# Designing a minibinder for an alphaproteobacterial sugar-binding domain protein

The starting design was a 71-residue minibinder that laid a helix and a strand against its target, a sugar-binding domain-containing protein from Alphaproteobacteria. All structures and binding effects described here were computed, and none was measured.

Target sequence: MSSADLCQALRREPALERQFDMIRQARTIVFGLGGLGPESTIRFADIATDEEIDAYGEDGAKAVLICRFLDEEGNQITREFDKRMMGIELDELRAIPRRLCVAGGLSKLEAIRATLKGGYATHFVTDLETARALLKG

Starting design: SVRDIFDNEEAVRELLRDALREAGIPPEDIEALVEAILAVSRRFGRRAVLLHFDPQGRIVGIHIIDLRRLR

In silico complex, binder last:
């Protein structure tokens, strides 16, 4: 049984399905984001290999949020890893009316731009220097 | 840490709550945004920025929050 098959089976468990339904019905979500660089949290979460993550980068990924990958225009890049991920999808995220994104630092600027372009946040909290860069450049 | 940033953490939190209420943030979201602003402040300094977007992705609000002077 592959990890994707196990993930699908776990999604059908009544307790987990109730958890996902609660998230889908949430009126507010708080989330962060990261890039694909060597210090990105996704590389240390032990859920994807560096090779899998690099493949997203070669496809043009600039941001990771809720374990999903975005190109510079905020469009999702989908590969086999996405089938192994539990949790909501990006379209389900966007359906939540209040989406509070928190991220900071100039090193995340490309990832932040991609996330904002994709319309994933209704509110965004950052540091002044990063905000200045977002508004000027 | 929060202590390194502020002399009285609870007073700072209440000032943040007041600022967010004034910005029109719904009561149910205030505590989450307080924690987000404090997290940014711990890493990047005492000034945070809250951007608000319309459904078309355009900025409709900018709030600069100076955690030393929440007024």
């Amino acid at each position: 049984m592959s990890s994707a098959d196990l993930c699908q089976a776990l999604r059908r468990e009544p307790a987990l399905e109730r958890q996902f339904d609660m998230i889908r019905q949430a009126r507010t979500i708080v989330f962060g984001l990261g890039g694909l660089g060597p210090e990105s949290t996704i590389r240390f979460a032990d859920i994807a290999t560096d090779e899998e993550i690099d493949a997203y980068g070669e496809d043009g990924a600039k941001a990771v949020l809720i374990c999903r990958f975005l190109d510079e225009e905020g469009n999702q890049i989908t590969r086999e890893f996405d089938k192994r991920m539990m949790g909501i999808e990006l379209d389900e995220l966007r359906a939540i009316p209040r989406r509070l994104c928190v991220a900071g630092g100039l090193s995340k600027l490309e990832a932040i731009r991609a996330t904002l372009k994709g319309g994933y946040a209704t509110h965004f909290v950052t540091d002044l220097e990063t905000a200045r860069a977002l508004l000027k450049g | 840490s929060v202590r390194d940033i502020f002399d009285n953490e609870e007073a700072v939190r209440e000032l943040l709550r007041d600022a967010l209420r004034e910005a029109g943030i719904p009561p149910e979201d205030i505590e989450a945004l307080v924690e987000a602003i404090l997290a940014v402040s711990r890493r990047f300094g005492r000034r945070a920025v809250l951007l608000h977007f319309d459904p078309q992705g355009r900025i409709v609000g900018i709030h600069i929050i100076d955690l030393r002077r929440l007024r």

The binder's first strand paired with a target strand, with backbone hydrogen bonds from V49, L51 and F53 to target T126, F124 and T122, respectively. Its second helix ran alongside. At one end, binder D29 formed a salt bridge with target R98; further along, L33, A36 and V40 covered target L100, V102 and V125, and F44 reached the target's G104–G105 loop. This was the first baseline, and any design that ranked better than the baseline replaced it.

1. With H52→R, the design ranked far better and became the baseline. Histidine at this position in the binder's first strand had rested against target H123, and arginine did the same. Arginine is longer, more flexible and more consistently charged, but no new contact appeared to explain so large a gain.

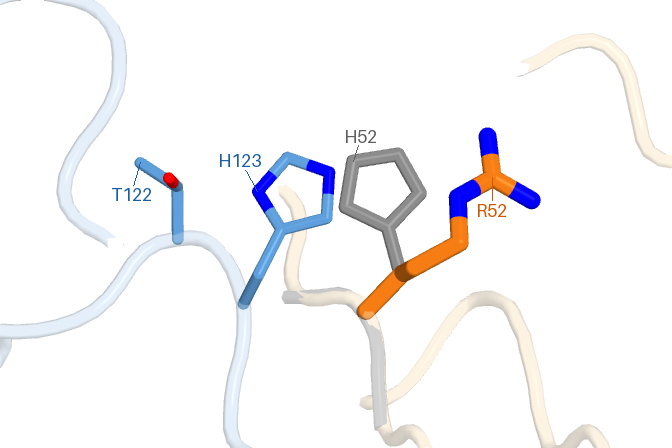
H52→R beside target T122 and H123, with the old side chain in gray, the new one in orange and target residues in blue. In every panel, a dashed line is a polar contact in that particular model; the text follows the consensus of the predictions, so the two can differ.

2. A32→L, in the second helix, was predicted to be advantageous and was kept. Alanine had only grazed target V30 and L100, whereas leucine settled against target T28 and V30, probably covering surface that a methyl group could not reach. Elsewhere, binder L50 gained contact with target V125, while D29 lost its hydrogen bond to target T28 and its packing against R98.

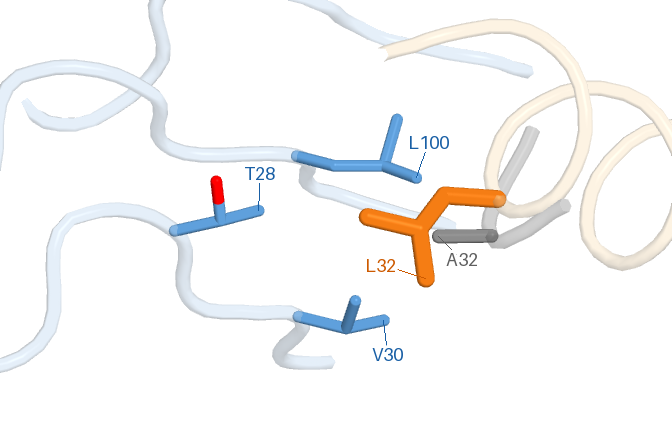
A32→L with target T28, V30 and L100.

3. The pair L33→F and L51→I ranked better, and both were carried forward. On the helix, phenylalanine kept leucine's contact with target L100 and extended to H123. On the strand, isoleucine held the backbone hydrogen bond to target F124 but no longer packed against it. Binder E28 also gained a salt bridge with target R98, and D29 recovered its bond to target T28. The ring's wider reach is a plausible source of the gain, though neither substitution was tested alone.

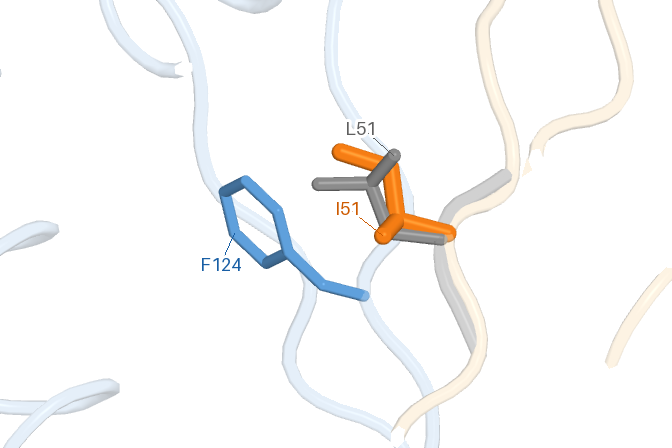
L51→I next to target F124.

4. A48→S and I51→Y, both in the first strand, were together predicted to be damaging, so the baseline stood. Serine, like alanine, made only glancing contact. Tyrosine kept the backbone bond and added packing against target F124 and A131. However, binder A36 and I62 lost touch with target V102 and L135, respectively, and binder R43 came near the similarly charged target K108. Those shifts may have outweighed the new packing.

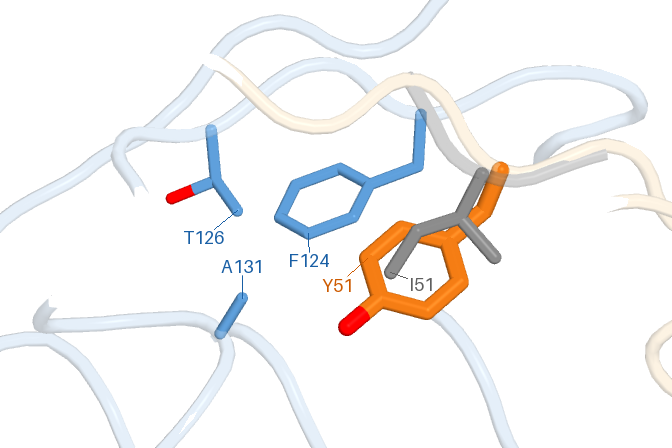
I51→Y among target F124, T126 and A131.

5. Combining L32→H with V49→I gave a design that ranked far worse and was dropped. Histidine still met target V30, and isoleucine preserved valine's backbone bond to target T126 and its contacts with L128 and A131. Nearby, binder R47 lost a backbone hydrogen bond to target L128. A polar ring may suit V30 poorly, or extra bulk may have strained the strand pairing, but the two effects could not be separated.

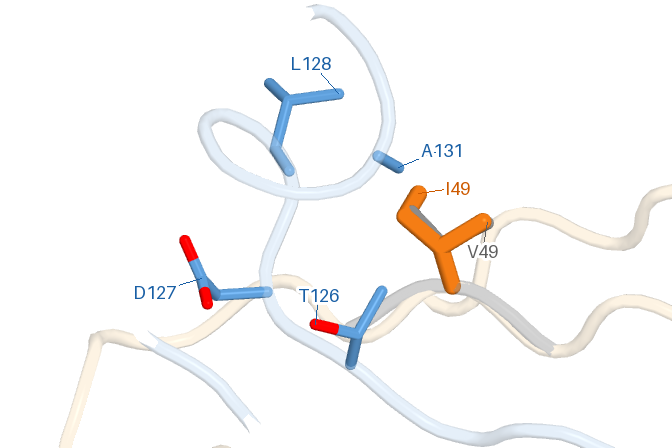
V49→I with target T126, D127, L128 and A131.

6. I37→V ranked better and joined the baseline. The substitution trimmed one carbon from a side chain in the second helix, which lay against target V125 both before and after. The contacts offered no explanation for the improvement.

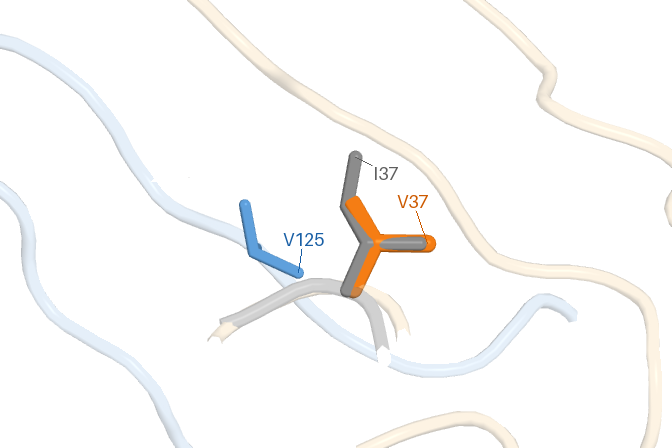
I37→V beside target V125.

7. The design carrying L32→F and F53→R ranked worse, and neither was kept. Phenylalanine at 32 touched target T28 as well as V30. On the strand, arginine retained the backbone bond to target T122, stayed against L116 and hydrogen-bonded to that residue's backbone, but gave up the old ring's packing against T122 and F124. Placing a charge in this largely hydrophobic patch may have been costly, although the larger residue at 32 could also have been responsible.

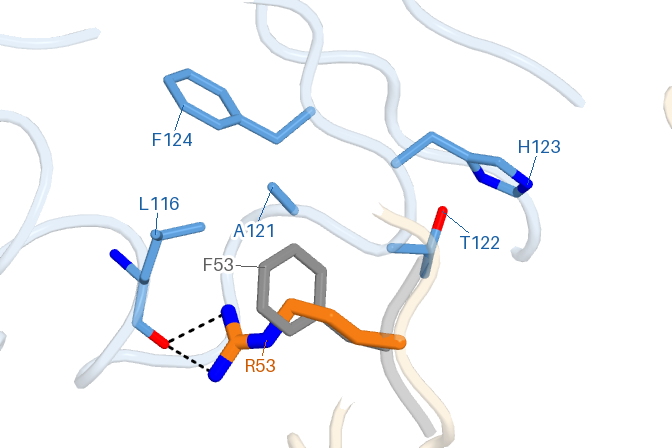
F53→R near target L116, T122 and F124.

8. E22→R was predicted to be tolerated, ranking about level with the baseline, which stayed as it was. Neither residue made lasting contact with the target from this site in the first helix, which probably explains why reversing the charge mattered so little.

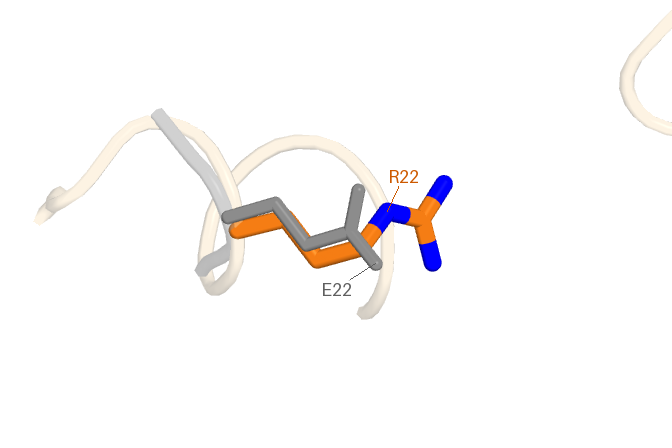
E22→R, with no target residue close enough to be drawn.

9. L32→I together with L50→A ranked far worse and was discarded. Isoleucine kept the helix in contact with target V30 and added T28, though binder D29 stopped packing there. The change on the strand was starker: leucine had spanned target H123 and V125, while alanine merely brushed F124 and V125. Losing that hydrophobic cover seems the likelier cause, but this design did not isolate it.

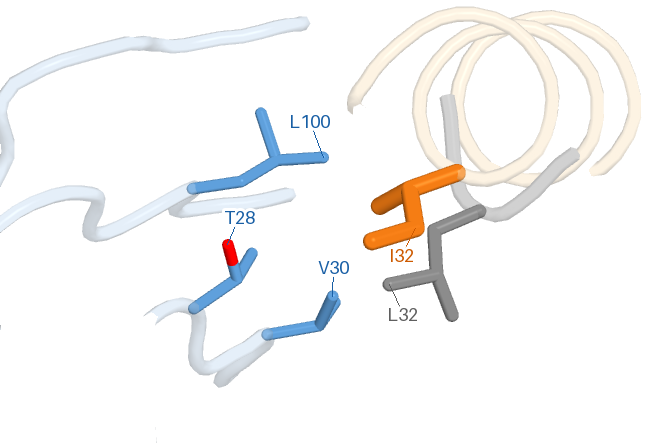
L32→I with target T28, V30 and L100.

10. Making F44→L and F53→I at once was predicted to be damaging, and both phenylalanines stayed. Leucine at 44 reached target G104 and D127 but lost G105. Isoleucine at 53 held on to target L116 and T122 while trading F124 for A121, and binder L50 slipped off target V125. A flat ring can lie closely against the exposed backbone of glycines, so its removal at 44 may have contributed.

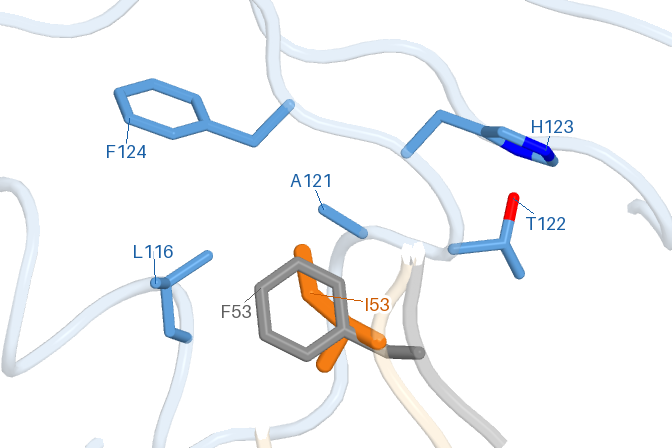
F53→I near target L116, A121, T122 and F124.

11. V2→R and L16→A ranked better as a pair and entered the baseline. Position 2 lay in a loop near the binder's N-terminus and position 16 in its first helix, and neither consistently touched the target before or after. At the interface, binder R47 lost its backbone bond to target L128. The contacts did not account for the gain, which might reflect an effect on the binder's own fold.

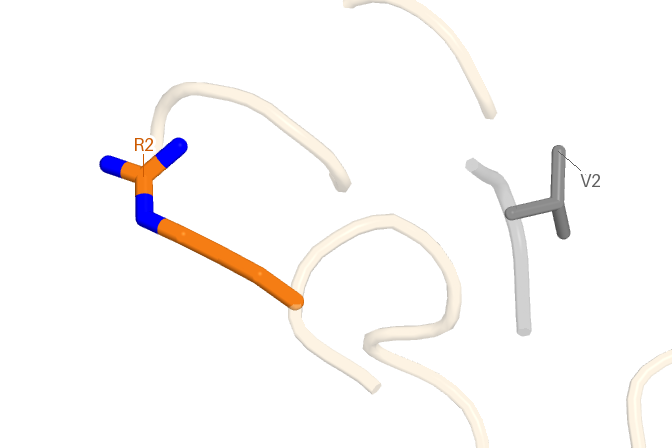
V2→R, with the old binder laid onto the new pose and no target residue near enough to be drawn.

12. D29→L left the ranking about the same and was not adopted. Leucine still lay against target T28 and R98 from the second helix, but could form neither aspartate's hydrogen bond nor its salt bridge. Binder P26 and E28 also lost their interactions with target R98, while R47 regained its backbone bond to target L128. Either these changes offset each other or the polar contacts were worth little.

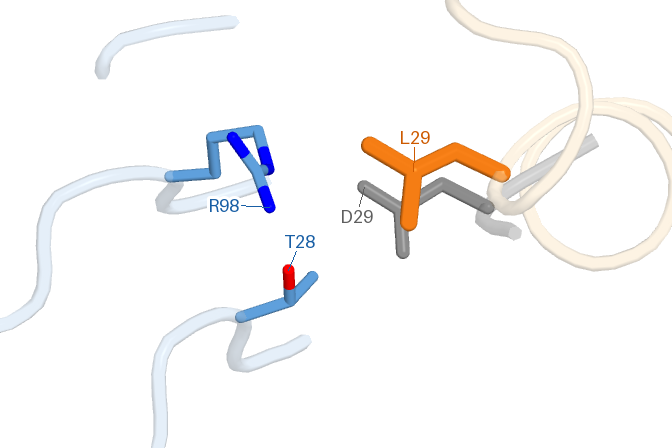
D29→L beside target T28 and R98.

13. Removing that side chain altogether with D29→G was also predicted to be tolerated, leaving the ranking similar and the baseline unchanged. Glycine had no persistent contact with the target, and nothing was gained elsewhere. Aspartate's bonds to target T28 and R98 therefore seemed to add little, perhaps because such polar groups interact nearly as well with water.

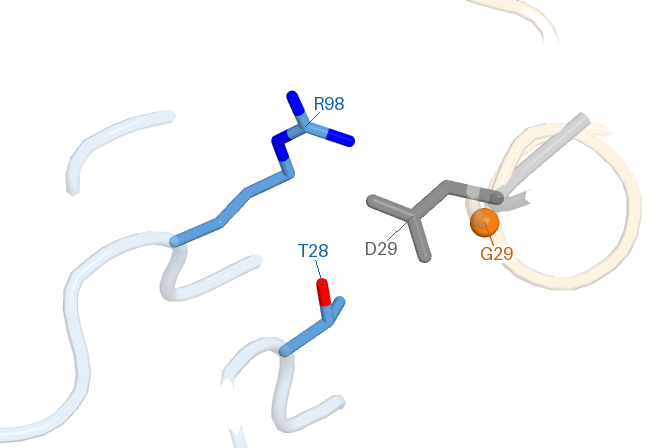
D29→G with target T28 and R98.

14. A design with V37→L and L50→F ranked worse and was set aside. In the baseline, binder V37 now only skimmed target V125, and leucine made fuller contact with it. Phenylalanine at 50 covered target H123 and V125, as leucine had. No contact was lost, so the cause was unclear, though crowding around V125 was a possibility.

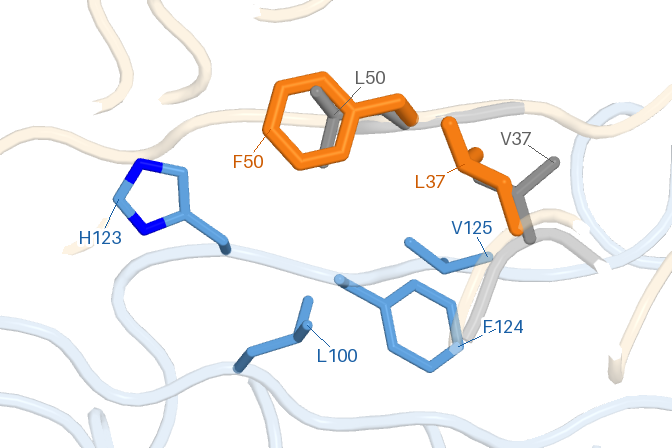
L50→F and V37→L with target L100, H123, F124 and V125.

15. On its own, V37→L ranked about the same as the baseline, which kept its valine. Leucine again closed up against target V125, and binder I64 gained contact with target L128. This pointed to L50→F, alone or in combination, as the problem in the previous design. It also suggested that size alone did not explain valine's earlier advantage over isoleucine, since leucine is just as large as isoleucine.

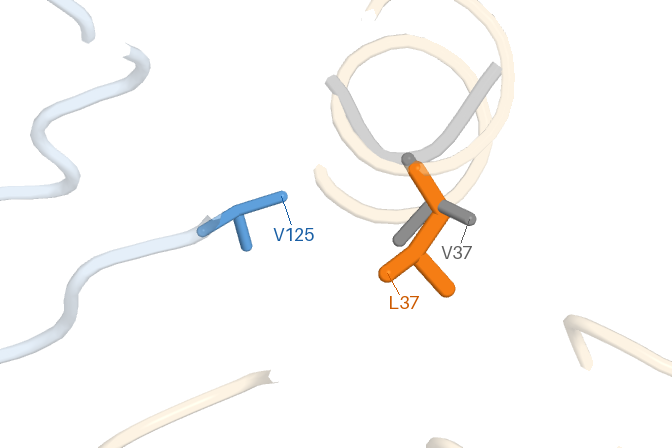
V37→L next to target V125.

16. L50→K was predicted to be damaging, so leucine remained. Lysine still touched target V125 from the strand but lost H123. Its slender, charged side chain was probably a poor replacement for a branched hydrocarbon. Together with the designs containing alanine and phenylalanine here, this suggested a preference for a medium-sized hydrophobic residue.

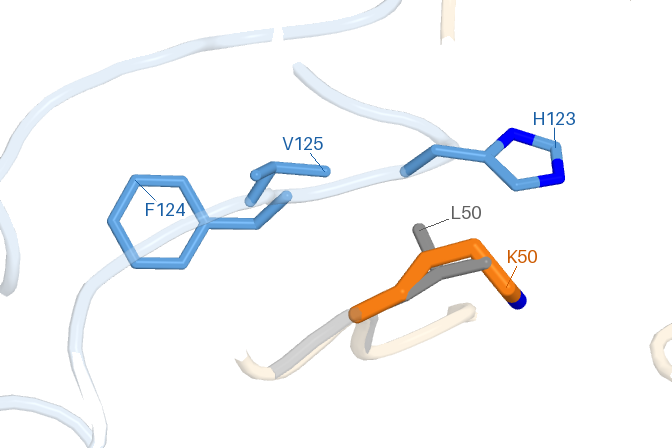
L50→K beside target H123, F124 and V125.

17. F53→M made little difference to the ranking and was not carried forward. Methionine preserved the backbone bond to target T122 and the packing against L116 and T122. It exchanged target F124 for A121, while binder I51 picked up contact with F124. A flexible hydrophobic side chain could apparently stand in for the ring.

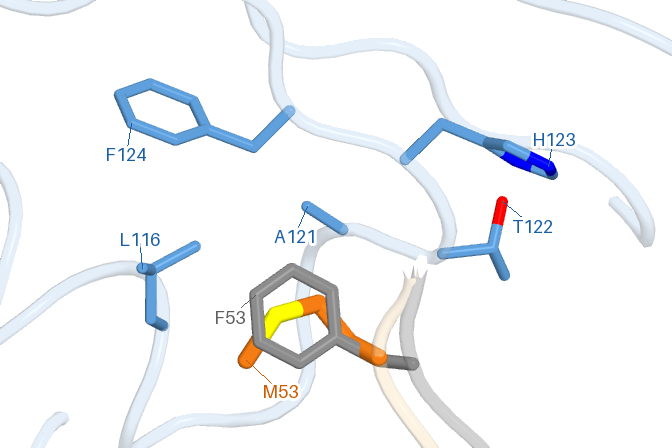
F53→M near target L116, A121, T122 and F124.

The best design overall was design 11, which carried V2→R, L16→A, A32→L, L33→F, I37→V, L51→I and H52→R. It ranked far better than the starting design, and its interface was predicted with confidence.

Final design: SRRDIFDNEEAVRELARDALREAGIPPEDIELFVEAVLAVSRRFGRRAVLIRFDPQGRIVGIHIIDLRRLR

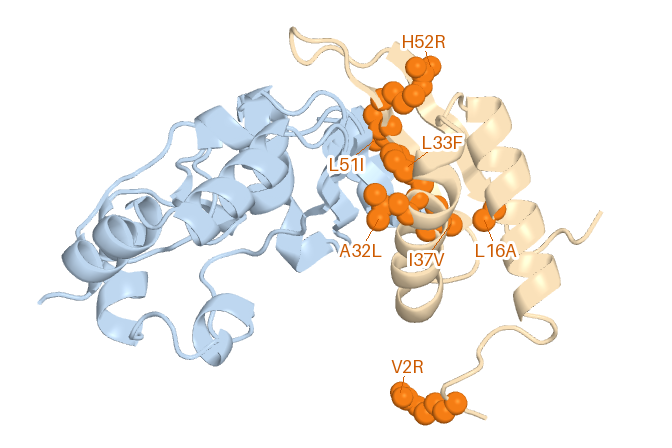
The whole final complex, with the target in pale blue, the binder in pale orange and side chains that differ from the start as orange spheres.

Against this target, the predictions favored a binder strand paired through positions 49, 51 and 53 with target T126, F124 and T122. Along it, they favored leucine at 50 across target H123 and V125, arginine over histidine at 52, and phenylalanine or methionine at 53 against target L116. On the helix, they favored hydrophobic cover: leucine at 32 against target V30 and valine or leucine at 37 near target V125. Phenylalanines at 33 and 44 also featured in the best design, though their support came only from paired substitutions. The salt bridge from binder position 29 appeared dispensable.

The clearest thing to avoid, by these predictions, was lysine at 50. Paired substitutions also cast doubt on alanine or phenylalanine there, on histidine at 32 or arginine at 53, and on added bulk at 49 or 51.